Mutating a nanobody against ribosomal protein uS19c

The target is uS19c, a protein of the small subunit of the chloroplast ribosome. Its site spans strands, helices and loops, mixing nonpolar and aromatic side chains with polar and charged ones.

Target sequence: MTRSLKKNPFVANHLLRKIEKLNKKAEKEIIVTWSRASTIIPTMIGHTIAIHNGREHLPIYITDRMVGHKLGEFAPTLNFRGHAKNDNKSRR

Starting nanobody (VHH) sequence: QVQLVESGGGLVQPGGSLRLSCAASGFTFSSDVVITMGWFRQAPGQGLEAVAAIAIVVGITYYADSVKGRFTISRDNSKNTLYLQMNSLRAEDTAVYYCAAVVIIITGPIRPEMYWGQGTLVTVSS

Predicted complex (target, then binder):
């Protein structure tokens, strides 16, 4: 059981580099990513990450309670739903 | 039950200004939730486009490139109200504008919920 596995936290390289750069400069800039598979790690806390959900980017503020979860968990693929369930019957 | 009610739409000439409001009810800002609110728009025959968004607690904003420098998103937490100040309006800004809220409960299992208003029409025409 000594082979290297991708089960350890995956963080896309561009995202990791952006976080490290912003942390060194103490800057808060919205970070745009398509990497729904990246795991939230402690250095991300306090940043806002806009996560693509297939149609739009959703800006999500990262708190300490989110560490260990994947970014995609916070940007579900959304149907546009302005009362759409009720609209199946042509009513509101 | 969460409600989002937009207002402030109307007819305006190119170069003009409008301020949209979105009154929210049925939830409050708290430390046990992550709340992002924003404005989306849909022009006739086109898909939905994100316009601007704000992480409510920290006030960090995001703008689509097409509106940067012209639109300003803001909120008044004491009134549970989101605003979009639209300046230097152009014909291509004509659309139905929707207020939306993404509410994520972060205690226990993560549960994102998304809510939409009914929309307010903005027409930019000579």
């Amino acid at each position: 059981m000594t082979r290297s596995l991708k089960k350890n936290p995956f963080v896309a390289n561009h995202l990791l580099r952006k976080i490290e750069k912003l942390n060194k400069k103490a800057e808060k800039e919205i970070i745009v990513t398509w990497s729904r598979a990246s795991t939230i790690i402690p250095t991300m806390i306090g940043h806002t990450i806009a996560i693509h959900n297939g149609r739009e980017h959703l800006p999500i503020y990262i708190t300490d309670r989110m560490v260990g979860h994947k970014l995609g968990e916070f940007a579900p693929t959304l149907n546009f739903r302005g009362h759409a369930k009720n609209d199946n019957k042509s009513r509101r | 039950q969460v409600q989002l009610v937009e207002s402030g739409g109307g007819l305006v000439q190119p170069g003009g200004s409008l301020r949209l409001s979105c009154a929210a009810s049925g939830f409050t800002f708290s430390s046990d939730v992550v709340i992002t609110m924003g404005w989306f728009r849909q022009a006739p025959g086109q898909g939905l486009e994100a316009v601007a968004a704000i992480a409510i607690v920290v006030g960090i904003t995001y703008y689509a490139d097409s509106v940067k420098g012209r639109f300003t998103i803001s909120r008044d937490n004491s009134k549970n109200t989101l605003y979009l100040q639209m300046n230097s309006l152009r014909a291509e800004d004509t659309a139905v504008y929707y207020c939306a809220a993404v509410v994520i409960i972060i205690t226990g299992p993560i549960r994102p919920e998304m809510y939409w208003g009914q929309g307010t029409l903005v027409t930019v025409s000579s």

All structures and binding outcomes described here come from computation, not from measurement. Residues are numbered sequentially along each chain, not by an antibody scheme. Every mutation is in the nanobody, and each mutant is made from and compared with the parent, the best design up to that point.

What happens when Ile60 in CDR2 is changed to Asp? The mutation is predicted to be helpful, and this mutant becomes the parent. The starting design has no reliable placement on the target, whereas Asp60 rests against target Ile30 and Thr48 and forms a hydrogen bond with the threonine. A carboxylate can accept a bond that isoleucine cannot, which may help fix the loop in place.

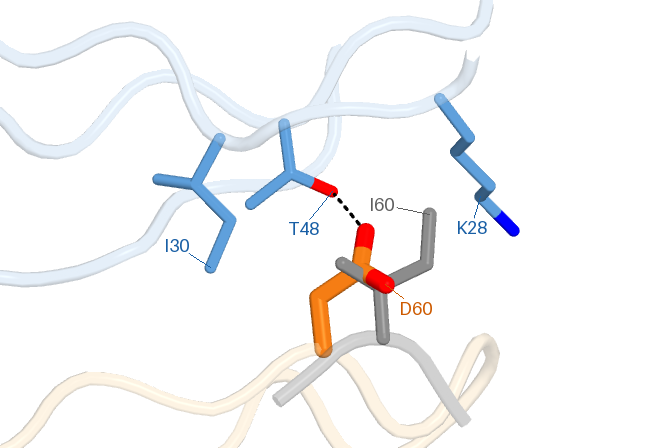
Ile60 to Asp, with the old side chain in gray, the new one in orange, and target Lys28, Ile30 and Thr48 in blue. Each close-up shows one of several predicted models, with close polar atoms joined by dashes; only those that persist from model to model count as bonds in the text.

How does Asp32 to Tyr in CDR1 fare together with Tyr62 to Ile in CDR2? The pair is predicted to be tolerated, with no clear change, so the parent stays. Asp32 only grazes target Arg65, and Tyr32 finds no lasting partner. Tyr62 lies against target Ala50, His57 and Pro59, of which the smaller Ile62 keeps just Pro59. Binder Met114 also leaves target Leu78. The contacts do not explain why these losses cost so little.

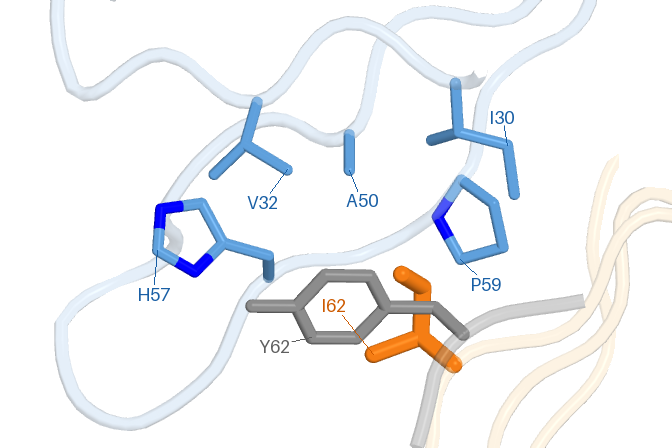
Tyr62 to Ile, shown with target Ile30, Val32, Ala50, His57 and Pro59.

What about Ala55 to Val in CDR2 with Ile110 to Pro in CDR3? By the model, this mutant is more likely to bind, and both mutations are carried forward. Ala55 merely brushes target Thr48, Pro59 and Tyr61, while the larger valine settles against Pro59 and Tyr61. Pro110 meets target His69 and Phe74 as isoleucine does, and may stiffen its loop. Elsewhere, binder Tyr62, Ile104 and Pro112 gain contact with target Ile30, Ile60 and Pro76, respectively. The fit appears closer, but neither mutation can take the credit alone.

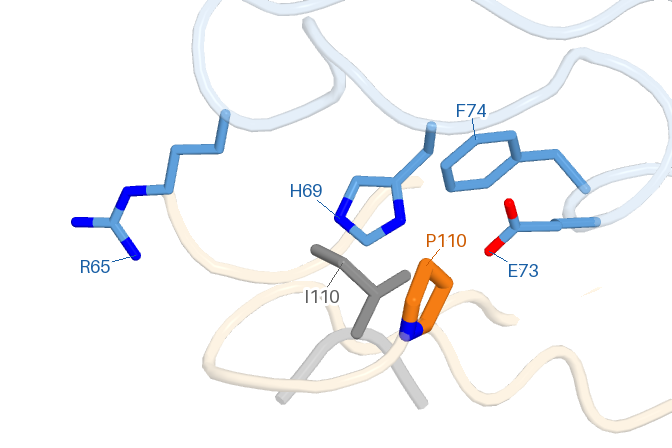
Ile110 to Pro, near target Arg65, His69, Glu73 and Phe74.

What follows from combining Asp32 to Asn with Asp60 to Tyr? The combination is predicted to be very damaging and is dropped. In the parent, Asp32 now forms a salt bridge with target Arg65, while Asp60 touches target Ile30 and hydrogen-bonds to Thr48. The mutant cannot be placed with any certainty. Asparagine lacks the charge for the bridge and tyrosine is much bulkier than aspartate, so either could be responsible.

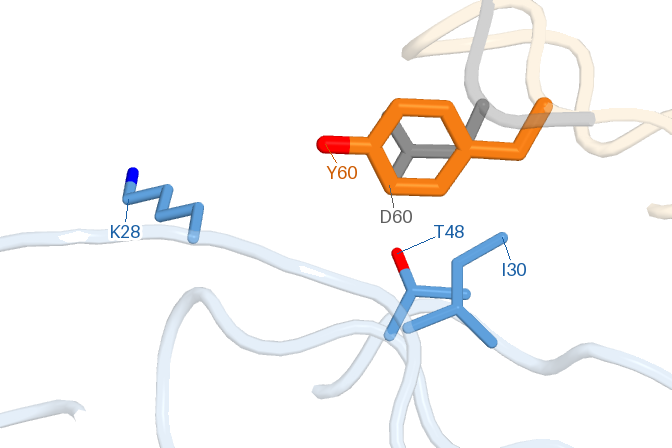
Asp60 to Tyr, beside target Lys28, Ile30 and Thr48.

How does Asp32 to Thr do alongside Val55 to Ala? This mutant is far less likely to bind, by the model, and the parent is kept. No dependable bound arrangement emerges. Threonine cannot form the salt bridge to target Arg65, and alanine offers less surface to target Pro59 and Tyr61. An earlier parent docks with Ala55, so that residue does not in itself rule out a modelled complex.

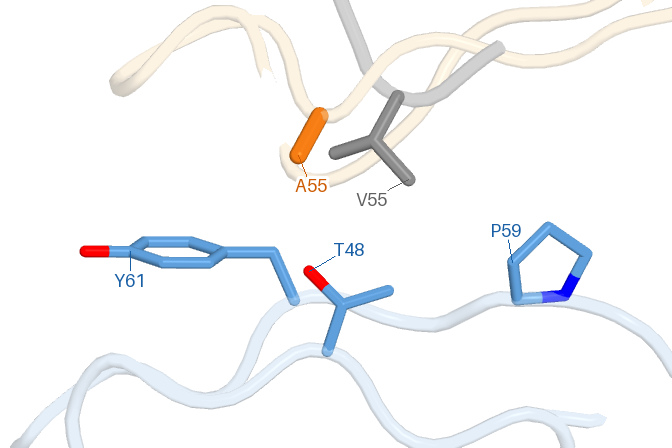
Val55 to Ala, with target Thr48, Pro59 and Tyr61.

What does Val57 to Tyr in CDR2 do? It is predicted to be harmless but brings no clear gain, so valine stays. Val57 leans on target Tyr61, whereas the tyrosine makes no consistent contact with the target. That suggests this particular contact contributes little.

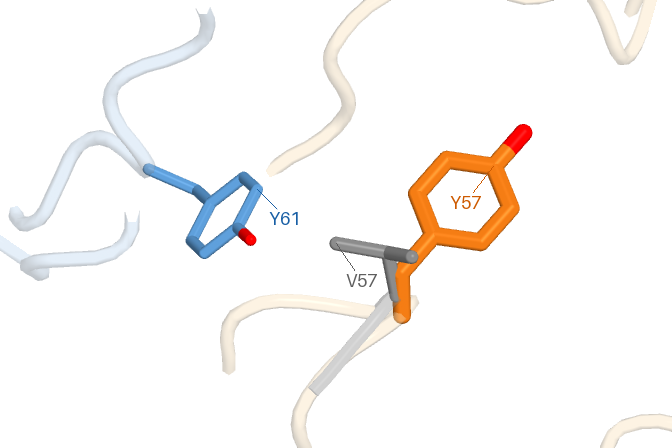
Val57 to Tyr, shown with target Tyr61.

What is the effect of Asp60 to Thr? The mutation is predicted to be very harmful and is not kept. Threonine still sits against target Ile30 and Thr48, but the hydrogen bond to Thr48 is gone, and binder Tyr62 loses target Val32 and Ala50. Being small and polar is apparently not enough here. The aspartate's bond may also position the neighboring stretch of CDR2.

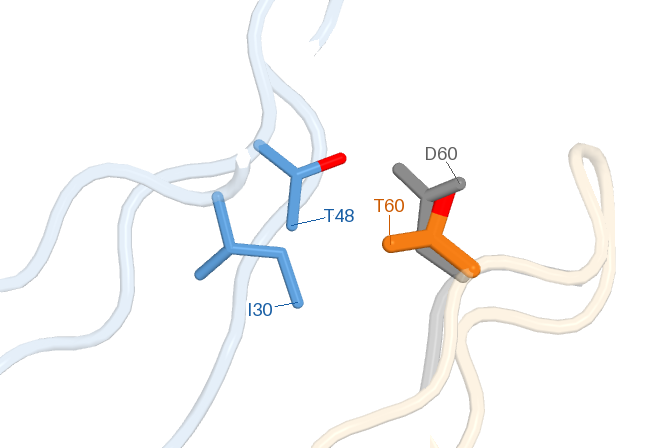
Asp60 to Thr, next to target Ile30 and Thr48.

How does the design respond to Ile104 to Gln in CDR3? It becomes much less likely to bind, by the model, so isoleucine remains. In the parent, Ile104 nestles against target Ile60 and Phe74, while the mutant has no trustworthy placement. A polar amide is probably a poor match for this greasy patch, where it would shed water with little in return.

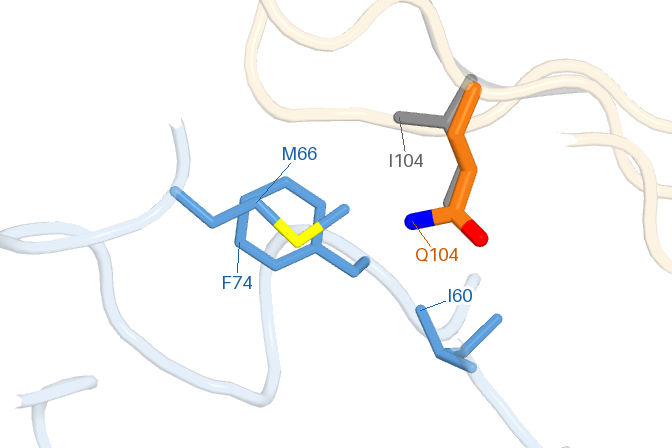
Ile104 to Gln, laid onto the parent's pose, with target Ile60, Met66 and Phe74.

What comes of changing Tyr62 to Gly? The change is predicted to be severely damaging, and the parent stands. Tyr62 now spreads across target Ile30, Val32, Ala50, His57 and Pro59, and without it the model finds no convincing complex. Glycine removes the whole side chain and loosens the backbone, and both effects may contribute.

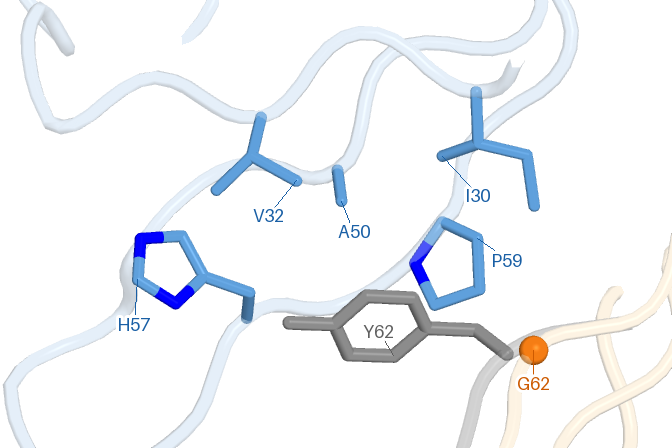
Tyr62 to Gly, among target Ile30, Val32, Ala50, His57 and Pro59.

What if Tyr62 to Thr is paired with Ile104 to Tyr? Together they are predicted to be very harmful, and neither is retained. Of the target residues that Tyr62 covers, threonine reaches only Ile30. Tyr104 keeps the contacts with target Ile60 and Phe74 and adds a hydrogen bond to the Phe74 backbone, while binder Val34 loses target Met66. The lost packing may outweigh the new bond, although the effect of Tyr104 alone is unknown.

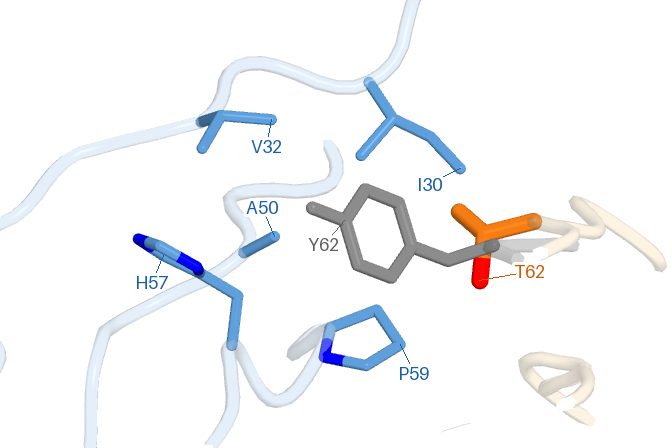
Tyr62 to Thr, with target Ile30, Val32, Ala50, His57 and Pro59.

How do Asp60 to Asn and Tyr62 to Ser work together? By the model, the mutant is far less likely to bind, and it is set aside. The parent's residues cover the target from Ile30 and Thr48 across to His57 and Pro59, but the mutant's position is too uncertain to assign contacts. Asparagine keeps aspartate's shape without its charge, and serine keeps a hydroxyl without the ring. Given the glycine result, losing the bulk at position 62 could be sufficient.

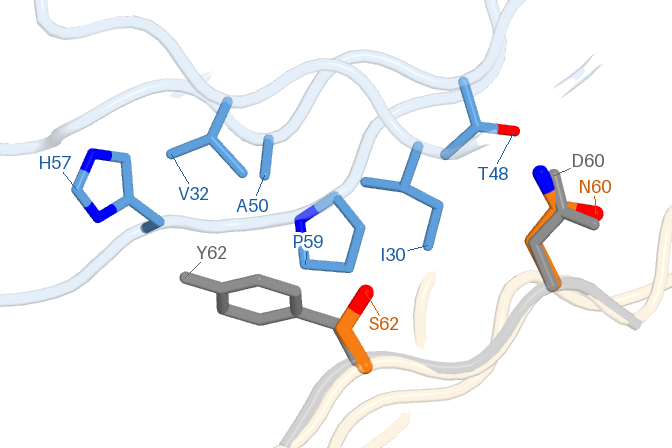
Asp60 to Asn and Tyr62 to Ser, laid onto the parent's pose, with target Ile30, Val32, Thr48, Ala50, His57 and Pro59.

What happens with Val55 to Ile? It is predicted to be highly damaging, so valine is retained. Isoleucine keeps target Pro59 and Tyr61 and also reaches Thr48, but binder Asp60 loses its contacts with target Ile30 and Thr48, including the hydrogen bond. The extra carbon seems to crowd out the aspartate, gaining one contact at the expense of a more valuable one.

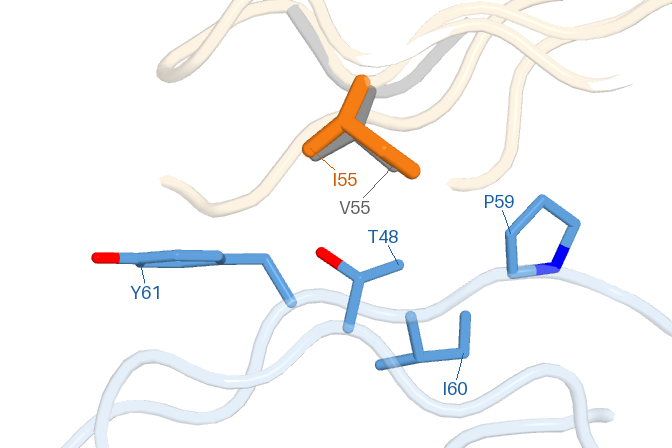
Val55 to Ile, near target Thr48, Pro59, Ile60 and Tyr61.

What about Asp32 to Asn with Tyr115 to Phe in CDR3? This pair is predicted to be strongly harmful and is discarded. The mutant has no well-defined position on the target. In the parent, Asp32 pairs with target Arg65, while Tyr115 has no persistent target contact. The lost charge is therefore the likelier cause, though the Tyr115 hydroxyl could matter within the nanobody.

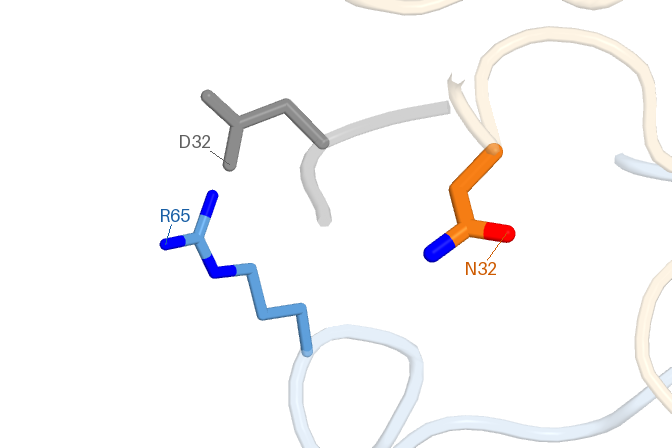
Asp32 to Asn, laid onto the parent's pose, with target Arg65.

How does Val102 to Leu in CDR3 fare? The mutation is predicted to be advantageous, and the mutant becomes the parent. Both side chains rest on target Pro76, so the contacts alone do not explain the gain. The longer leucine may simply fit the proline ring more snugly.

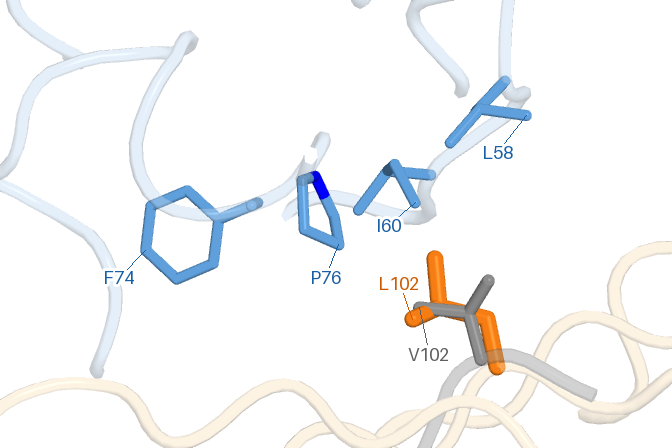
Val102 to Leu, with target Leu58, Ile60, Phe74 and Pro76.

What does Val57 to Tyr do with Leu102 in place? It is again predicted to be tolerated, about level with the parent, and is not adopted. Position 57 gives up target Tyr61 as before, while binder Ile106 now picks up target Thr63. The repeat supports a minor role for the Val57 contact.

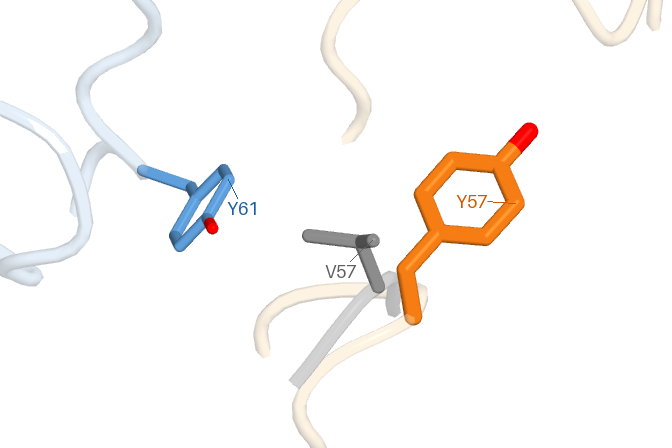
Val57 to Tyr, drawn with target Tyr61.

What is the effect of Val58 to Ile in CDR2? By the model, binding is about as likely as before, and the parent is unchanged. Valine and isoleucine both lie against target Tyr61. Unlike position 55, this position appears to have room for an extra carbon.

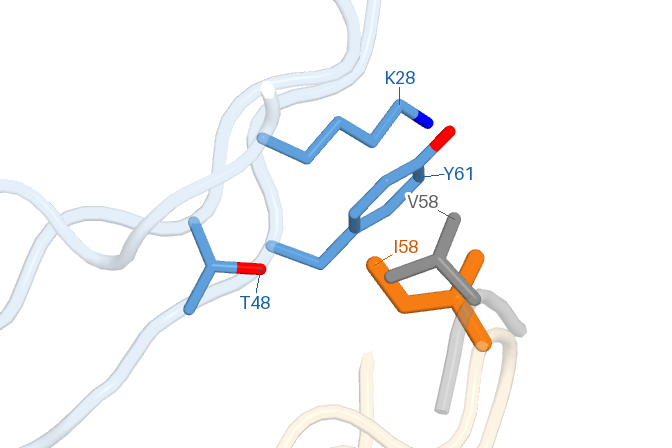
Val58 to Ile, beside target Lys28, Thr48 and Tyr61.

The best design overall carries Ile60 to Asp, Ala55 to Val, Ile110 to Pro and Val102 to Leu. By the model, it is far more likely to bind than the start, and its interface is predicted with confidence.

Final sequence: QVQLVESGGGLVQPGGSLRLSCAASGFTFSSDVVITMGWFRQAPGQGLEAVAAIVIVVGDTYYADSVKGRFTISRDNSKNTLYLQMNSLRAEDTAVYYCAALVIIITGPPRPEMYWGQGTLVTVSS

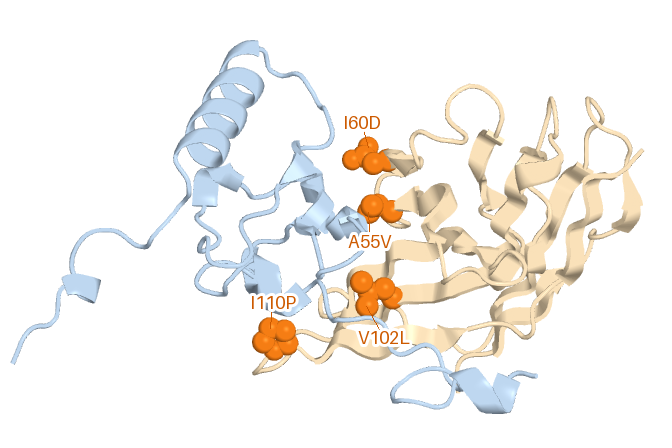
The whole final complex, with the target in pale blue, the nanobody in pale orange, and side chains that differ from the start as orange spheres.

What does this target want from a binder? In CDR2, the predictions favor Asp60 bonded to target Thr48, the broad ring of Tyr62 over the surface around target Ala50 and Pro59, and a valine-sized residue at 55 against target Pro59 and Tyr61. In CDR3, they favor nonpolar side chains: Leu102 on target Pro76, Ile104 on target Ile60 and Phe74, and Pro110, never tested alone, on target His69 and Phe74. A negative charge at binder position 32, facing target Arg65, also appears favored once the salt bridge forms, though that evidence comes only from paired mutations.

Binder positions 57 and 58 accept the substitutions tried. The predictions argue against replacing Asp60, putting a small residue at 62, placing a polar amide at 104, or enlarging 55 so that it displaces a neighbor's hydrogen bond.